# Substitutions in a minibinder against a *Paenibacillus* WXG100 protein

The target is a WXG100 family type VII secretion target from *Paenibacillus*.

Target sequence: MSTIKITPEQLHHVSTQVEQARQQLEQIRGELTRQIMFVRMMWTGATQERFFYEFERSDPILDKALESMVNTSKELKVIATRFEDADAQR

Starting minibinder: DELRRFGRRLEERIELYALVARIYKELAERLLEEMPEDDGASEELREALIEIIEKFEQIRGKFETVEELREIVAEALDDDDDDDDDD

The two are predicted to dock like this:
């Protein structure tokens, strides 16, 4: 029904969502790391080694995503501020 | 120009976010599937993995909000898409 338009409020909203997702991802990484370490103590064999290897291989990708989320959140706030400043002036 | 560059960066970032969410969610799902069943210690691990999978689903919803913004940015710049003629 309504047309979605780029507004400072929308930009701030998405910035907040990205920051919340970043914090949740960091928490989930800690939890998954803990569970994988627990699995290493419970299980022995190729299955546990494969999951640990896959987890370690994926960790640098998550680091890049977390850094990107910080940058995206900041960039959205900067853009939102620019739209607010343009509206406040003429 | 700056908005267009931001839109392209956002597209790359969305792909990265989706990749990460899929990789970790699939890892947790495979671990859950390959676990021994009907084991007391495994039950606690199973519950933790299910909760982790649910949290990744909720985070995916947040990434969809970012994707919607990318579409809005792309629509704001749609006048630049007139070079489909390759002839």
């Amino acid at each position: 029904m309504s047309t979605i338009k780029i507004t400072p409020e929308q930009l701030h909203h998405v910035s907040t969502q990205v920051e919340q997702a970043r914090q949740q991802l960091e928490q989930i990484r800690g939890e998954l790391t803990r569970q994988i370490m627990f699995v290493r103590m419970m299980w022995t064999g190729a299955t546990q080694e494969r999951f640990f290897y896959e987890f370690e291989r994926s960790d640098p990708i998550l680091d890049k995503a977390l850094e990107s989320m910080v940058n995206t959140s900041k960039e959205l706030k900067v853009i939102a501020t620019r739209f607010e400043d343009a509206d406040a002036q003429r | 120009d700056e908005l267009r560059r931001f839109g392209r960066r956002l597209e790359e970032r969305i792909e990265l976010y989706a990749l990460v969410a899929r990789i970790y969610k699939e890892l947790a799902e495979r671990l859950l599937e390959e676990m021994p069943e009907d084991d007391g210690a495994s039950e606690e691990l199973r519950e933790a993995l299910i909760e982790i999978i649910e949290k990744f689903e909720q985070i995916r919803g947040k990434f969809e909000t970012v994707e919607e913004l990318r579409e809005i940015v792309a629509e704001a710049l749609d006048d630049d898409d007139d070079d489909d003629d390759d002839d």

All structures and binding outcomes described here are computational predictions, not laboratory measurements.

## Step 1: L16→F + E34→M

The paired substitution L16→F + E34→M, in the binder's first helix, outperforms the starting design in silico and becomes the parent sequence. F16 keeps the leucine's contact with target A65 and exchanges K64 for I61. M34 gives up a salt bridge to target R50 but stays against F51 and adds W43, T47 and Q48. A flexible nonpolar chain plausibly suits this partly aromatic patch, although neither substitution can be credited alone.

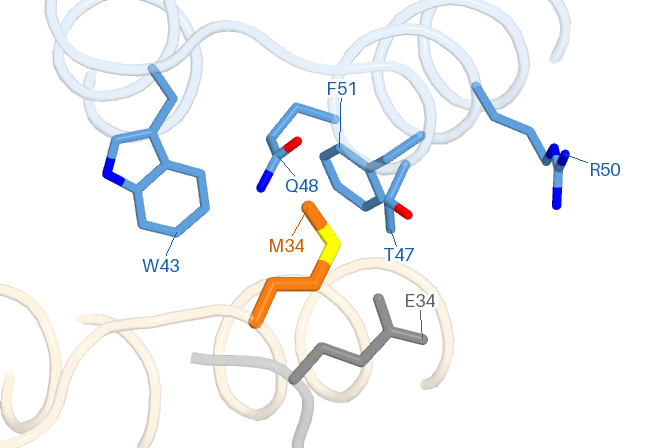
E34→M beside target W43, T47, Q48, R50 and F51, with the old side chain gray, the new one orange and target residues blue. Each close-up shows one of several predicted models, with close polar atoms joined by dashes; only those that persist from model to model count as bonds in the text.

## Step 2: I52→V

In the second helix, I52→V scores below the parent sequence and is dropped. Isoleucine rests against target E31 and L32, whereas valine only grazes I28 and E31. With one carbon fewer, it is probably too short to fill the space.

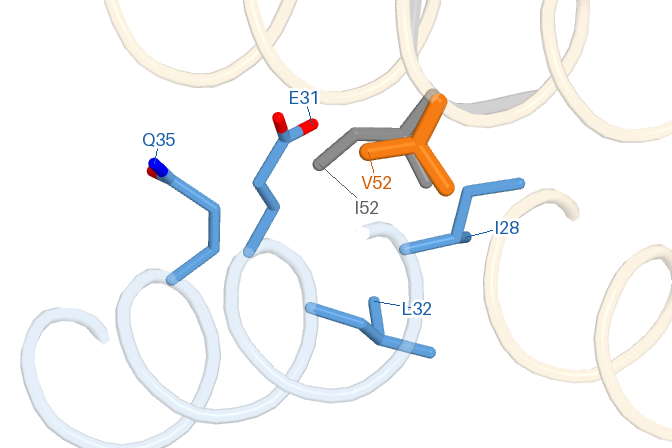
I52→V with target I28, E31, L32 and Q35.

## Step 3: K62→R

K62→R underperforms in silico and is not kept. The second-helix lysine hydrogen-bonds to target Q17. Arginine preserves that bond, adds others to Q20 and Q24, and lies against Q20 and A21. These richer contacts do not explain the decline.

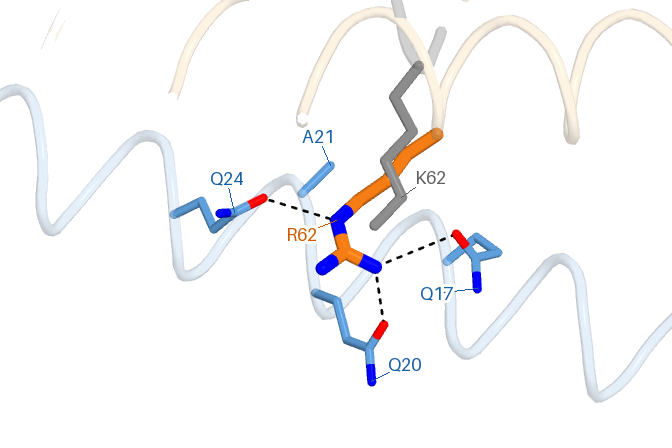
K62→R near target Q17, Q20, A21 and Q24.

## Step 4: F63→K

With F63→K, the design scores far below the parent sequence, which stands. F63 extends from the second helix to target A21 and M69. The lysine variant cannot be placed reliably on the target, perhaps because it brings a charge into a nonpolar site.

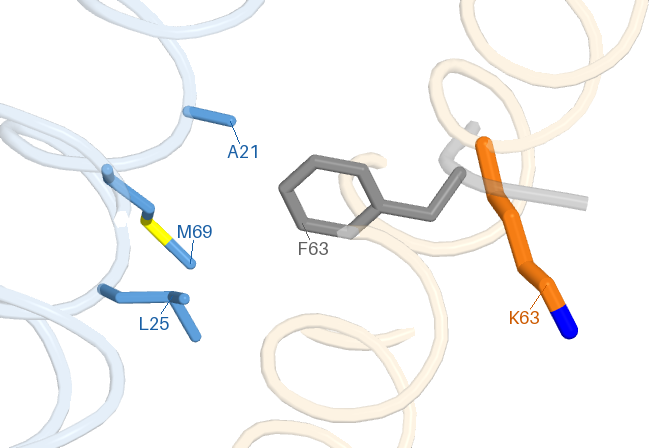
F63→K laid onto the earlier design's pose, with target A21, L25 and M69.

## Step 5: F16→M

F16→M scores below the parent sequence, so F16 stays. The ring touches target I61 and A65, while methionine reaches only A65. Binder V20 picks up I61, but the result suggests that a broad ring covers this surface better than a slender chain.

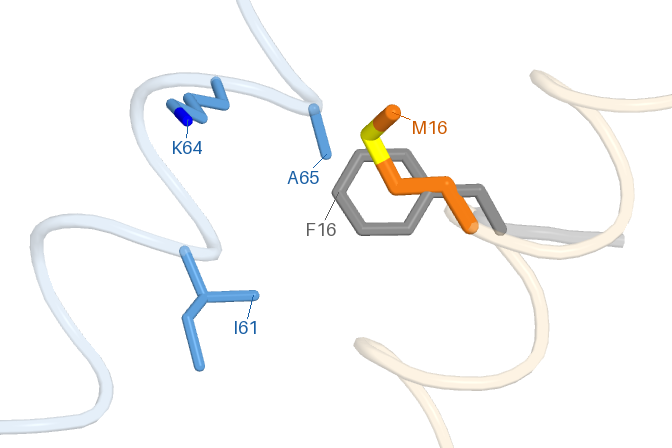
F16→M with target I61, K64 and A65.

## Step 6: Y17→M

Y17→M, in the first helix, underperforms by a wide margin in silico and is discarded. Tyrosine lies against target A65, S68 and M69, hydrogen-bonding to the S68 and T72 side chains and the S68 and M69 backbone. No dependable complex is predicted with methionine, which lacks both the ring and the hydroxyl. Either loss could matter.

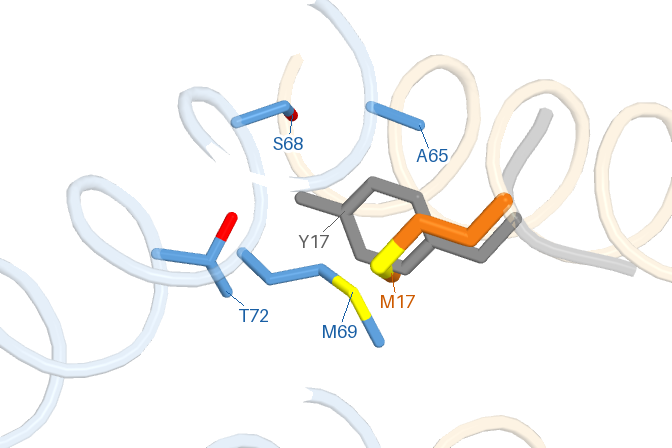
Y17→M beside target A65, S68, M69 and T72.

## Step 7: I59→D

The I59→D variant scores far below the parent sequence and is set aside. From the second helix, I59 meets target Q24, L25 and I28. The variant's placement is uncertain, but burying a carboxylate beside leucine and isoleucine would likely be costly.

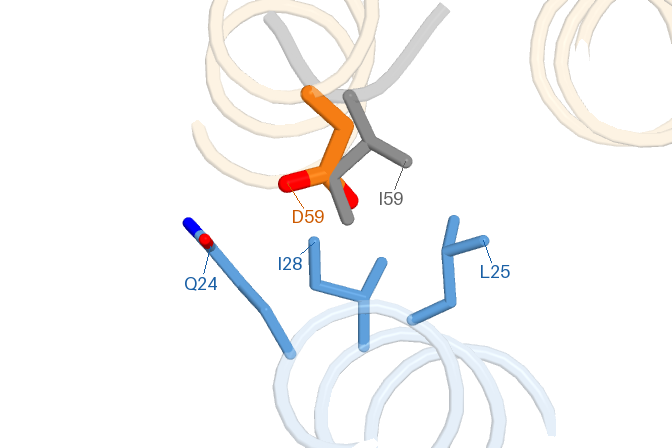
I59→D near target Q24, L25 and I28.

## Step 8: R30→T + I59→T

Together, R30→T + I59→T score far below the parent sequence, and neither is kept. In the first helix, T30 still touches target F51 but loses the arginine's salt bridge to E54. T59 hydrogen-bonds to target Q24 and retains L25, while losing I28. The outcome fits a nonpolar preference at binder position 59, though the missing salt bridge could also be responsible.

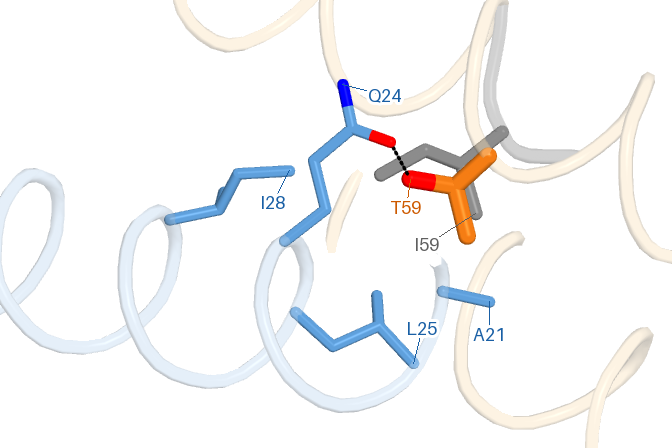
I59→T with target A21, Q24, L25 and I28.

## Step 9: F63→N

F63→N heavily underperforms in silico, leaving the parent sequence unchanged. Asparagine replaces the ring that meets target A21 and M69, and no trustworthy arrangement emerges. Since neutral asparagine and charged lysine both fare poorly, loss of the large hydrophobic group is a likelier explanation than charge alone.

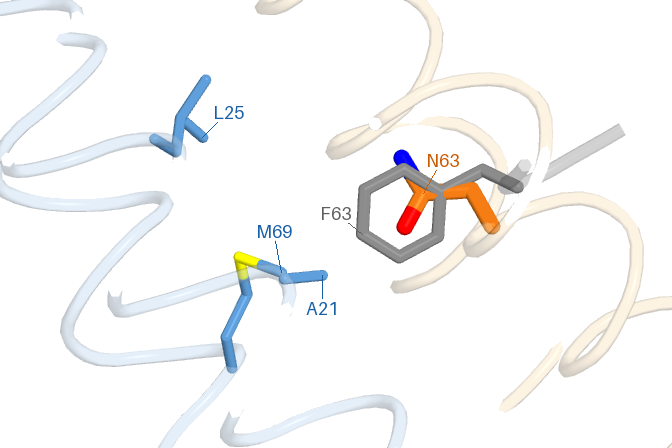
F63→N beside target A21, L25 and M69.

## Step 10: I52→L

I52→L scores about level with the parent sequence, which retains isoleucine. Leucine preserves the contacts with target E31 and L32 and adds I28. Taken with the valine result, this suggests that side-chain size matters more here than branching.

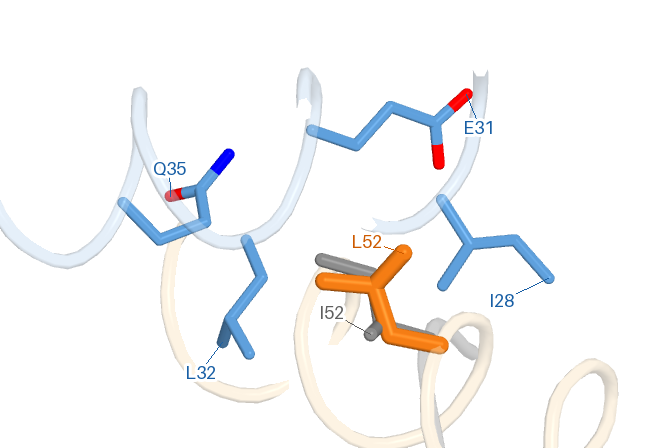
I52→L with target I28, E31, L32 and Q35.

## Step 11: A21→S

The first-helix substitution A21→S scores below the parent sequence and is dropped. Both side chains merely brush target L25, so the contacts offer no clear cause. Serine's lower helix propensity, or its hydroxyl near a leucine, may contribute.

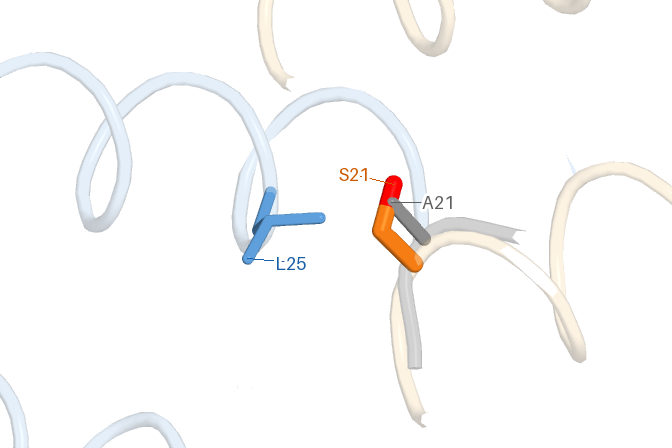
Binder A21→S near target L25.

## Step 12: L27→F + V73→I

L27→F + V73→I outperforms the parent sequence in silico, and both substitutions carry forward. In the first helix, L27 touches target F51 and F55; F27 keeps these aromatic neighbors and extends to E54 and S58. In the second helix, V73 has no consistent partner, whereas I73 reaches I6 in a target loop. Added nonpolar surface may help at either site, but the effects cannot be separated.

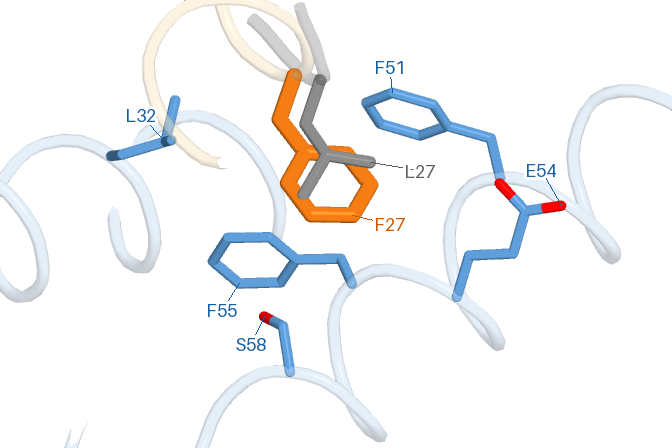
L27→F among target L32, F51, E54, F55 and S58.

## Step 13: K55→H

K55→H performs much like the parent sequence in silico and is not adopted. At this second-helix position, histidine maintains the lysine's contact with target I28 but loses its salt bridge to E31. That charge pair therefore appears dispensable.

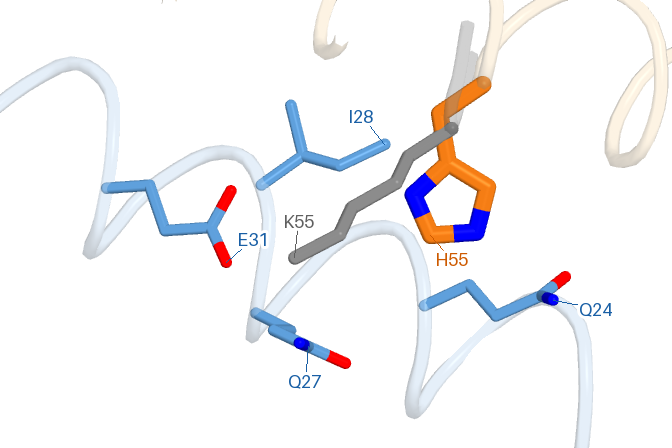
K55→H with target Q24, Q27, I28 and E31.

## Step 14: I23→L

I23→L scores above the parent sequence and is incorporated. The first-helix isoleucine has no persistent target contact, and leucine only skims target S58. Elsewhere, binder Q58 gains a hydrogen bond to target Q24, while binder Y24 loses one to target D59. The contacts leave the gain unexplained, though leucine's greater helix propensity is a possible cause.

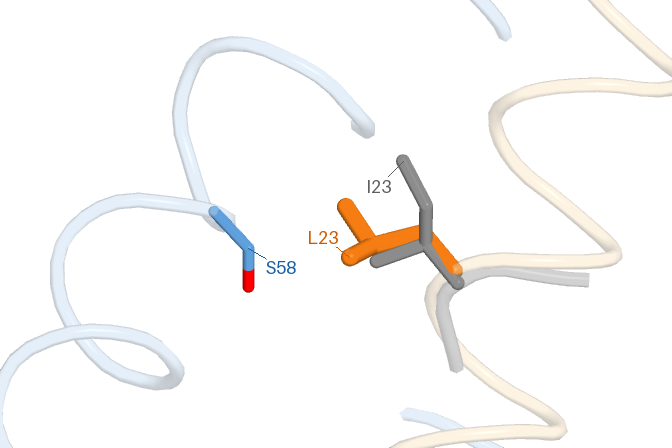
I23→L near target S58.

## Step 15: L45→N

With L45→N, early in the second helix, the design outperforms the parent sequence in silico and replaces it. Leucine touches target Q35. Asparagine keeps that contact, adds a hydrogen bond to it and also meets target F38. Pairing two amides may suit this spot, although new contacts from binder L31 to target Q35 and I36, and from binder M35 to target F38, could also contribute.

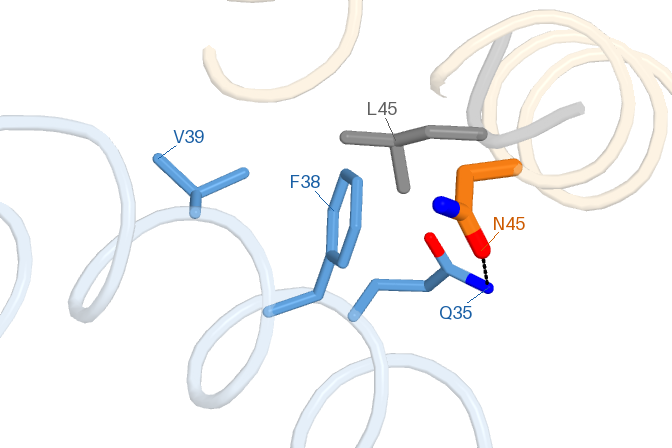
L45→N beside target Q35, F38 and V39.

## Step 16: F6→I

F6→I scores far below the parent sequence and is discarded. Near the start of the first helix, phenylalanine spans target E75, L76 and I79, while isoleucine retains only I79. Hydrophobicity without the ring's reach seems insufficient.

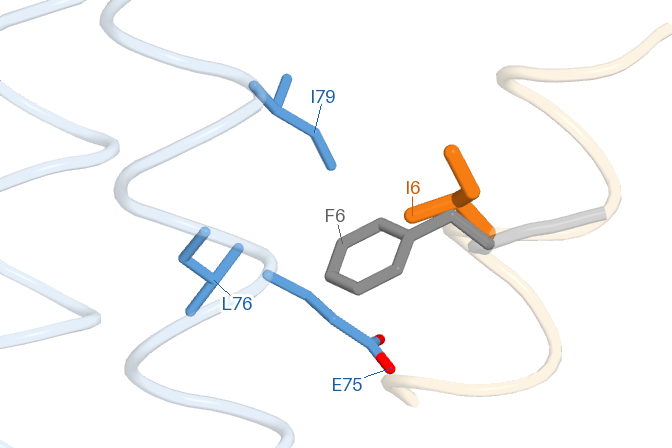
F6→I with target E75, L76 and I79.

## L16→F + I23→L + L27→F + E34→M + L45→N + V73→I

The best design overall comes from step 15 and scores far above the starting minibinder, with a confidently predicted interface.

Final sequence: DELRRFGRRLEERIEFYALVARLYKEFAERLLEMMPEDDGASEENREALIEIIEKFEQIRGKFETVEELREIIAEALDDDDDDDDDD

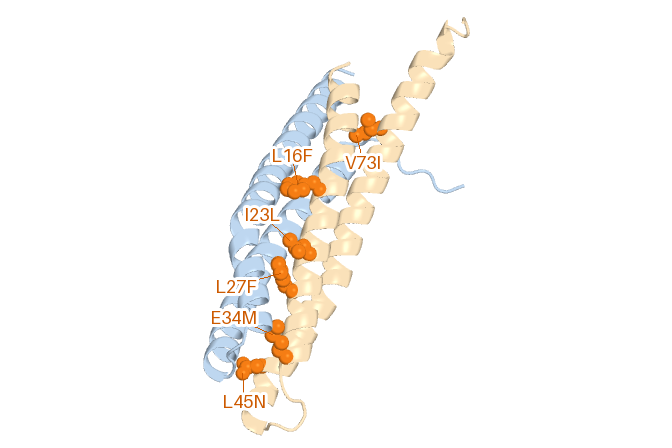
The final complex, with the target pale blue, the binder pale orange and side chains that differ from the start as orange spheres.

## What the predictions favor

The predictions favor large side chains along both binder helices. F6, Y17, I59 and F63 appear to carry the interface. Position 6 favors a ring against target L76 and I79, and position 17 a hydrogen-bonding aromatic at target S68 and T72. Position 59 favors an aliphatic chain beside target L25, and position 63 a bulky hydrophobe against target A21 and M69.

Around these anchors, the preferred binder residues are F16, A21, L23, isoleucine or leucine at 52, and an asparagine at 45 facing target Q35. Binder F27, M34 and I73 are supported only as members of paired substitutions, and position 55 tolerates histidine.

The predictions argue against polar or charged replacements at binder positions 59 and 63, removing the rings at 6, 16 or 17, shortening residue 52, and serine at 21. Arginine at 62 is also disfavored despite its extra hydrogen bonds, so added contacts alone do not ensure better predicted binding.